The binder covers a patch of target strands and an adjoining loop, where valine and proline side chains lie beside an aspartate and exposed arginines. The target is a retropepsin domain-containing protein from Candidatus Hakubella thermalkaliphila, and the binder is a helical minibinder of 92 residues. All structures and binding changes here are computed, with none confirmed by measurement.

Target: MAYESKYDSDNFKPPAPIIRCSVSNPASPLKTEPVTVIGLVDSGAGITCIPLEVIRELDLKPVDVRTIYAYDGTGERKVIYSAGVHLPTSESPIIRVVGTEDDHALIGRDILNKWKLILNGPQEQLIVE

Starting binder: SLREKIEELKKKAAESGDKKYQIAANKLENMFKRLEELKANPDDKEALREAKEKYREYLVALKVSALYNEEGDKEIDDKILDVADDLDEYMQ

Computed backbone of the complex, before any changes:
Amino acid sequence: MAYESKYDSDNFKPPAPIIRCSVSNPASPLKTEPVTVIGLVDSGAGITCIPLEVIRELDLKPVDVRTIYAYDGTGERKVIYSAGVHLPTSESPIIRVVGTEDDHALIGRDILNKWKLILNGPQEQLIVE
Amino acid sequence: SLREKIEELKKKAAESGDKKYQIAANKLENMFKRLEELKANPDDKEALREAKEKYREYLVALKVSALYNEEGDKEIDDKILDVADDLDEYMQ
């Protein structure tokens, strides 16, 4: 059965494809409650980004520091964390993520490339088959 | 080269007079020298694996410290980050 959700027009203008997911600390899965976030679907992002406030709340620990390249080709060193990302597709991968100053996550190609993703702009609907 | 970067880092650390930087530079040099020794002795794969694991943990902590060292010497911290990145690659 396919997963479907509506674009978000309350937090994003123009309306944006989002997926609500939760983030957990894979080193302490029973000690910290997962945190729910709005995940903006962003095929331009190569790596999934989690709000720094969520990283701090979950007490995620650095696992690496690597150069991450922005859209304009500029590189910046960023701290890499290991996070459990619990998706409404019933997938719960443990992946390497970077922090963002935004209050929403970016769901990058590290997740999106595993999906047959349909963005139906006229219906403001996303579908994962 | 990595050896040249380590020598330049040691020079800058000594010029700074800051023991923190001198300790870091010396540790990075010792890691490189130990890795050279272990790679030259291919029969001791367990020692190489153990060294890589231990060094990787230290390099993460060092890189985070250098990245967020707002009151430190940015030139030296950037050189630390460069050497640490190269050591990570050398351990591949």

On binder helix 3, Val60, Val64 and Tyr68 rest against nonpolar parts of the patch, while Lys63 pairs with target Asp64. On helix 4, Leu81, Asp82 and Asp85 meet target Arg77. Each mutant is compared with the incumbent, the best design so far.

## Mutant 1

When Arg56→Glu, Lys63→Glu and Tyr68→Phe are applied to helix 3, predicted binding weakens sharply. No reliable bound structure emerges. Arg56 sits near the like charge of target Arg66, and Tyr68 lies against target Val79. Lys63 forms a salt bridge with target Asp64 and a hydrogen bond to the target's Val65 backbone. Glutamate would repel that aspartate, a plausible but unisolated cause.

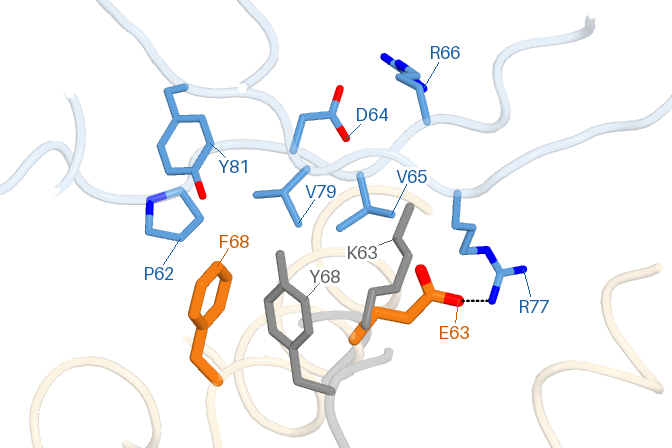
Lys63→Glu and Tyr68→Phe near target Asp64, Val65 and Val79, with old side chains gray, new ones orange and target residues blue. These views use one predicted model apiece and draw its polar contacts as dashes; a bond that most other predictions lack is treated as absent in the text.

## Mutant 2

The variant with Arg56→Ala and Leu67→Pro in helix 3 and Leu81→Ile in helix 4 is predicted to be a much weaker binder than the incumbent. Its position on the target is uncertain. Leu67 only grazes the target, but proline lacks the backbone hydrogen a helix needs and may distort helix 3. The mutant also removes the charge near target Arg66 and reshapes the side chain against target Arg77.

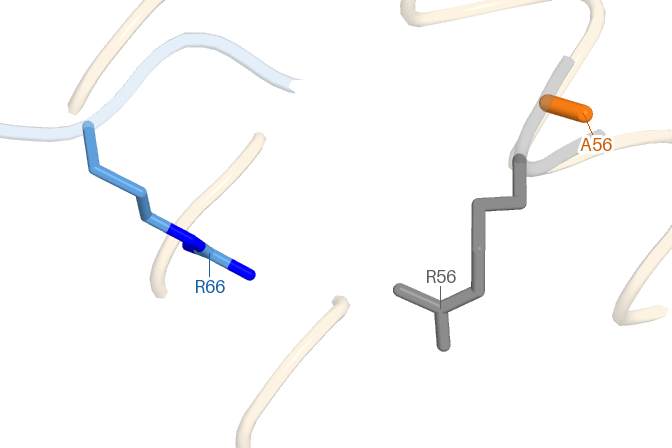
Arg56→Ala near target Arg66, with the mutant laid onto the incumbent's pose.

## Mutant 3

The Lys11→Arg mutant is expected to bind about as tightly as the incumbent. Neither side chain makes lasting contact with the target from this helix 1 position, and the positive charge is conserved. The starting design stays in place.

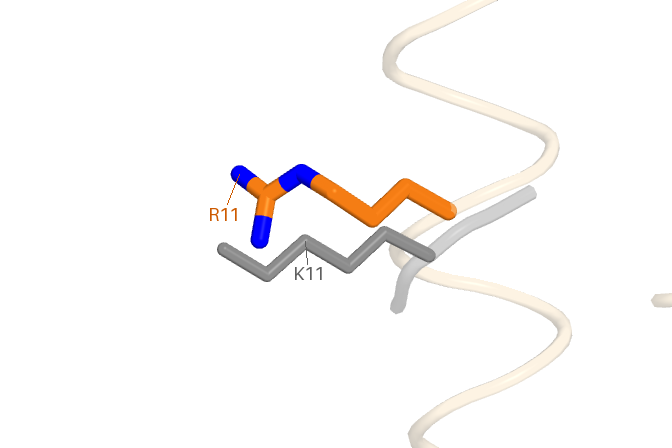
Lys11→Arg, with no target residue close enough to be drawn.

## Mutant 4

As a variant of the incumbent, the combination of Val64→Leu in helix 3 with Asp88→Thr and Glu89→Asp in helix 4 is a stronger predicted binder. Val64 touches only target Pro62, whereas the longer leucine also reaches Val65 and Val79. Thr88 removes a negative charge near target Asp64, and Asp89 forms a salt bridge with target Arg66 that Glu89 lacked. Binder Val60 loses contact with target Asp64. Any of the replacements could contribute, and all are carried forward.

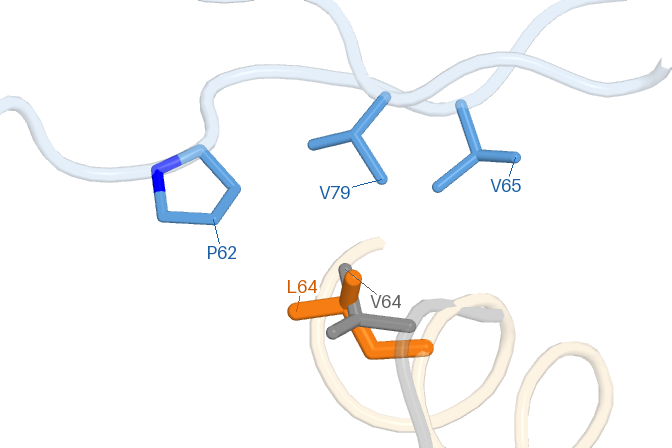
Val64→Leu beside target Pro62, Val65 and Val79.

## Mutant 5

Once Lys63→Arg and Leu64→Phe are introduced in helix 3, with Asp78→Leu in helix 4, the modelled interaction weakens greatly. The complex cannot be placed with confidence. Arginine keeps the charge facing target Asp64 but changes the hydrogen-bonding geometry, and phenylalanine may fit poorly where leucine meets target Pro62, Val65 and Val79. Leu78 also removes an acid from the fringe of target Arg77.

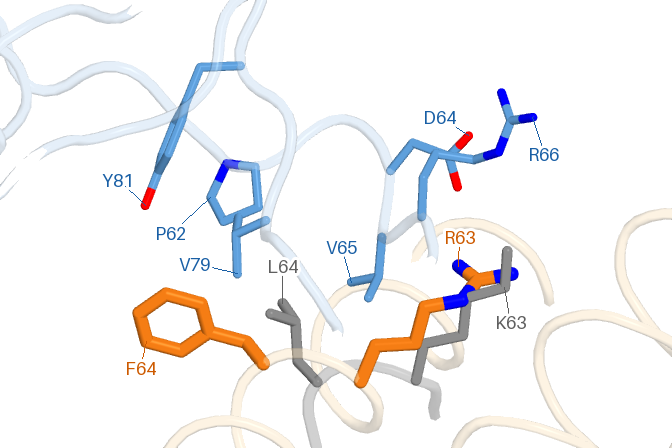
Lys63→Arg and Leu64→Phe near target Pro62, Asp64, Val65 and Val79.

## Mutant 6

If Leu67→Tyr in helix 3 is combined with Leu81→Tyr and Asp85→Tyr in helix 4, the computed verdict is severe impairment. No dependable binding mode is found. Leu67 skims target Arg77, Leu81 lies against it and Asp85 pairs with its charge. The tyrosines forfeit that salt bridge and probably crowd the area.

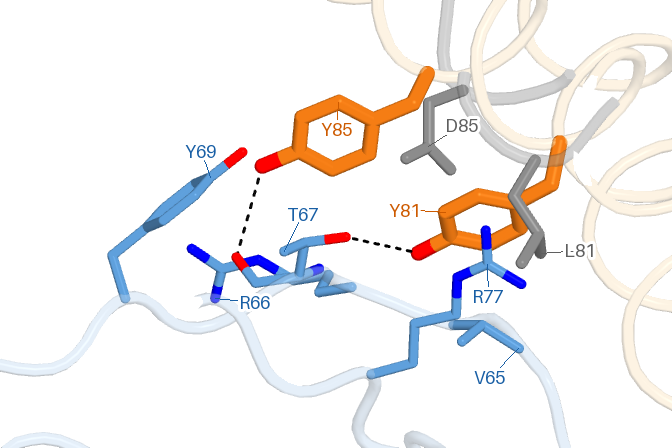
Leu81→Tyr and Asp85→Tyr near target Arg66, Thr67 and Arg77.

## Mutant 7

When Asp85→Glu is applied to helix 4, contact with the target should strengthen. The longer acid gives up its salt bridge with target Arg77, lies against target Arg66 and Thr67, and hydrogen-bonds to the backbone and side chain of Thr67. Binder Asp78 now pairs with Arg77, and binder Leu67 settles against target Val65, although Val60 leaves target Pro62. The extra reach appears to add polar contacts while Arg77 keeps a partner. This mutant becomes the incumbent.

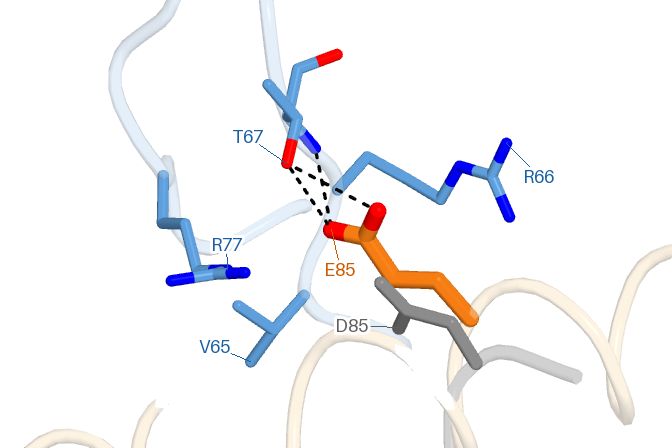
Asp85→Glu among target Arg66, Thr67 and Arg77.

## Mutant 8

The variant with Glu29→Asp in helix 2 and Glu85→Asp and Asp89→Glu in helix 4 is a far weaker binder in the prediction. Asp85 trades the hydrogen bonds to target Thr67 for a salt bridge with target Arg77. Position 89 keeps its bridge to target Arg66, and position 29 stays off the interface. The lost hydrogen bonds may matter in this setting, but the contacts do not explain so large a drop.

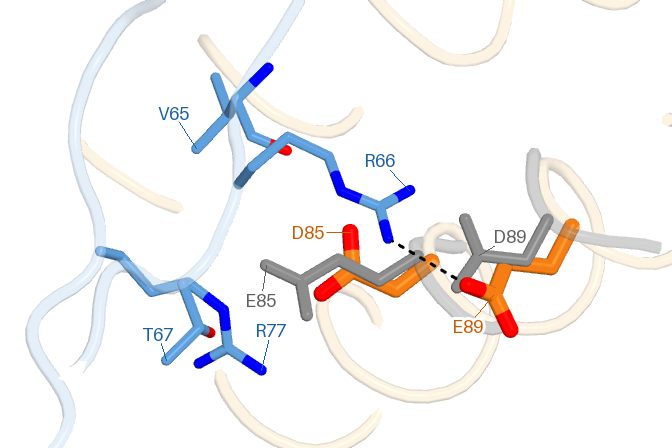
Glu85→Asp and Asp89→Glu near target Arg66, Thr67 and Arg77.

## Mutant 9

The mutant carrying Lys20→Asp in helix 2 with Asp78→Glu and Asp89→Lys in helix 4 is expected to bind far less tightly than the incumbent. Its docking is unresolved. Lys20 has no steady target partner, and Glu78 lengthens the acid paired with target Arg77. The likeliest problem is Lys89, which would turn attraction to target Arg66 into repulsion.

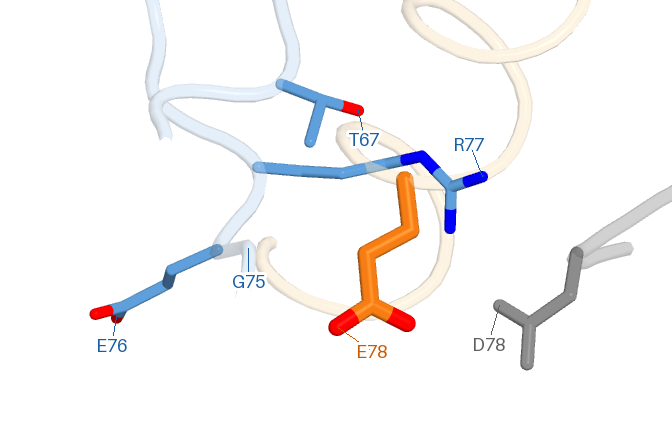
Asp78→Glu near target Arg77, with the mutant laid onto the incumbent's pose.

## Mutant 10

As a variant of the incumbent, Val60→Gly and Ser65→Leu in helix 3 with Glu85→Lys in helix 4 give a much weaker predicted binder. No convincing complex results. Glycine removes the side chain resting on target Val63 and tends to loosen helices, while Ser65 has no regular target contact. Lysine would replace the acid bonded to target Thr67 with a positive charge between target Arg66 and Arg77, probably a poor match.

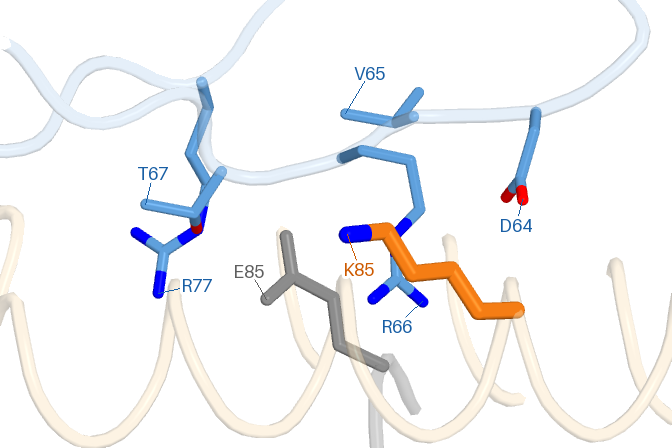
Glu85→Lys near target Arg66, Thr67 and Arg77, with the mutant laid onto the incumbent's pose.

## Mutant 11

Once Lys39→Met is introduced in helix 2, with Leu81→Asn and Glu85→Asp in helix 4, the modelled interaction strengthens greatly. Position 39 remains off the interface, and Asn81 lies against target Arg77 as leucine did. Asp85 gives up target Thr67 but forms salt bridges with both Arg66 and Arg77, despite nearing the like charge of target Asp64.

Elsewhere on the binder, Val60 regains target Pro62, Leu67 shifts from target Val65 to Arg77, Asp78 loses its bridge to Arg77, and Lys63 approaches that arginine's positive charge. Glu85→Asp also appears in mutant 8, so its value seems to depend on its surroundings. The smaller, polar Asn81 may help it engage both arginines, though no mutant isolates this. All three replacements enter the incumbent.

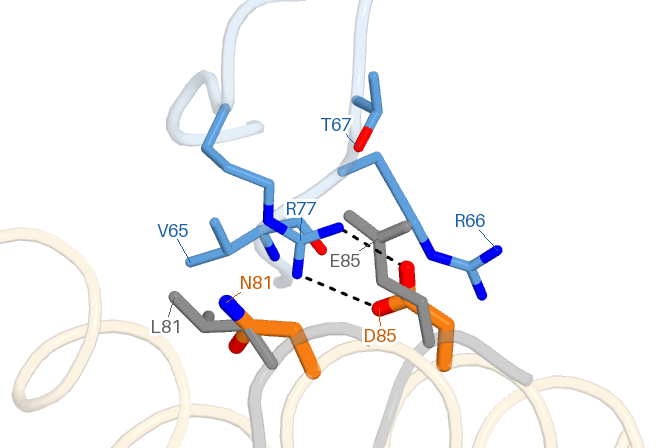
Glu85→Asp and Leu81→Asn near target Arg66, Thr67 and Arg77.

## Mutant 12

If Leu67→Val in helix 3 is introduced with Asn81→Glu and Asp86→Glu in helix 4, the computed verdict is a large loss of binding. Positions 67 and 81 still lie against target Arg77, Glu81 adds a salt bridge to it, and position 86 stays clear of the target. These contacts do not account for the decline, although valine suits a helix less well than leucine.

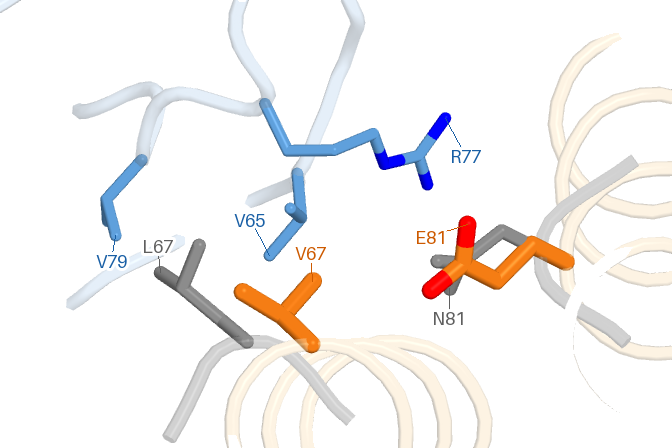
Leu67→Val and Asn81→Glu near target Val65, Arg77 and Val79.

## Mutant 13

When Leu64→Phe in helix 3, Asn81→Ser in helix 4 and the terminal Gln92→Met are applied, predicted binding falls steeply. Phe64 keeps leucine's partners and adds target Asp64, but binder Val60 slips from target Pro62 and Val63 to Asp64. Binder Leu67 moves from target Arg77 to Val65, the short Ser81 scarcely reaches Arg77, and Met92 loses a faint contact with target Arg66. The bulky ring may displace helix 3 while Arg77 loses support.

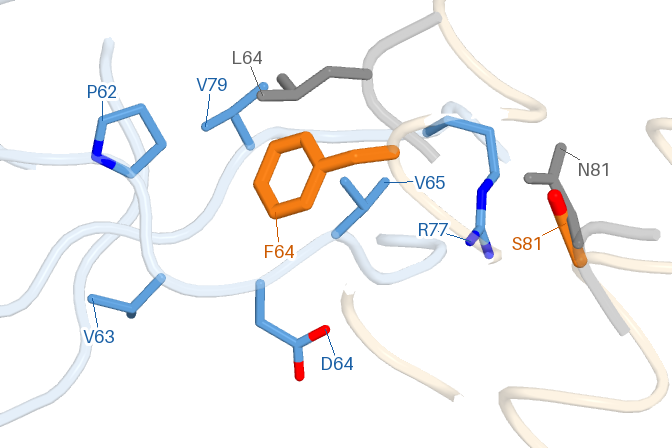
Leu64→Phe and Asn81→Ser near target Pro62, Val65, Arg77 and Val79.

## Mutant 14

The Val60→Phe variant is predicted to be a much weaker binder than the incumbent. From helix 3, valine covers target Pro62 and Val63, and phenylalanine extends to Asp64 and Val65 as well. However, binder Leu64 loses target Pro62 and Val79. This lone replacement suggests that bulk at position 60 pries its neighbor away from the hydrophobic surface.

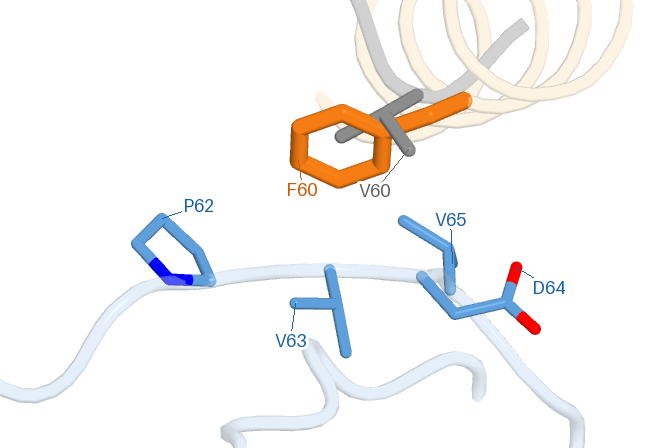
Val60→Phe against target Pro62, Val63, Asp64 and Val65.

## Mutant 15

The mutant with Met31→Arg in helix 2 and Val60→Met and Leu64→Ile in helix 3 is expected to bind much less tightly. Position 31 does not engage the target before or after. Met60 adds target Asp64 to valine's partners, while Ile64 keeps target Val65 but loses Pro62 and Val79. Either the larger residue at 60 or isoleucine's branching near the backbone could spoil the fit.

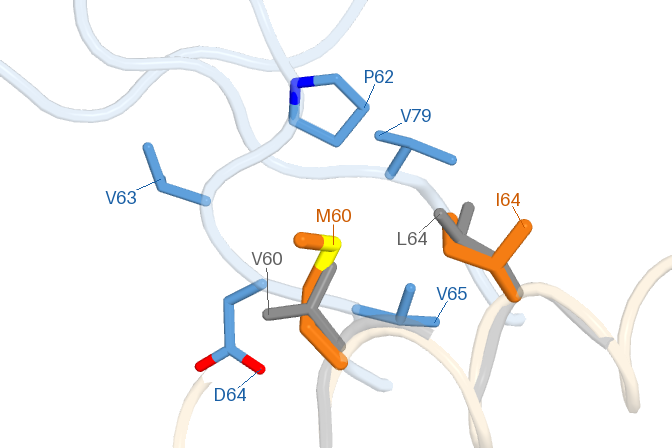
Val60→Met and Leu64→Ile near target Pro62, Val63, Val65 and Val79.

## Mutant 16

As a variant of the incumbent, Lys63→Pro in helix 3 with Asn81→Tyr and Asp89→Asn in helix 4 makes a far weaker predicted binder. The bound arrangement is left in doubt. Proline cannot reproduce lysine's bonds to target Asp64 and Val65 and may kink the helix. Tyr81 adds bulk beside target Arg77, and neutral Asn89 cannot form a salt bridge with target Arg66.

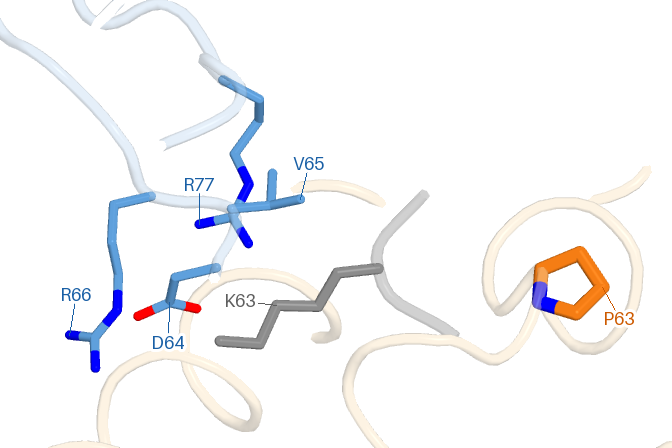
Lys63→Pro near target Asp64 and Val65, with the mutant laid onto the incumbent's pose.

## What the target wants

The best design is mutant 11, whose interface is confidently modelled and whose predicted binding far exceeds that of the start. It retains Lys39→Met, Val64→Leu, Leu81→Asn, Asp88→Thr and Glu89→Asp, with position 85 back at aspartate.

Final binder: SLREKIEELKKKAAESGDKKYQIAANKLENMFKRLEELMANPDDKEALREAKEKYREYLVALKLSALYNEEGDKEIDDKINDVADDLTDYMQ

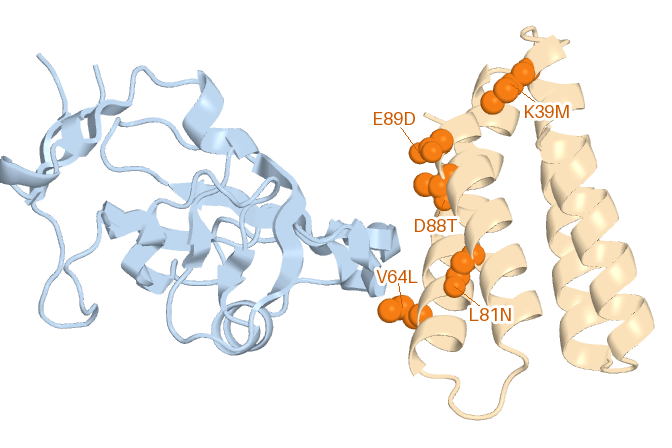
The final complex, with the target pale blue, the binder pale orange and side chains that differ from the start as orange spheres.

On helix 3, the predictions favor modest aliphatic side chains: Val60 on target Pro62 and Val63, Leu64 across target Pro62, Val65 and Val79, and Leu67 against target Arg77. They also favor keeping Lys63, which pairs with target Asp64 and bonds to the Val65 backbone. On helix 4, they favor a compact polar Asn81 beside target Arg77, acids at 85 and 89 facing the target's arginines, and a neutral residue at 88. Acid length depends on context: glutamate at 85 improves on aspartate alongside Leu81, yet the best design pairs Asp85 with Asn81.

The predictions disfavor aromatic bulk at the interface, proline or glycine in helix 3, and charge reversal at 63, 85 or 89. Apart from Phe60, these warnings come from combined replacements, so individual blame is uncertain. An added contact or salt bridge does not by itself ensure tighter predicted binding.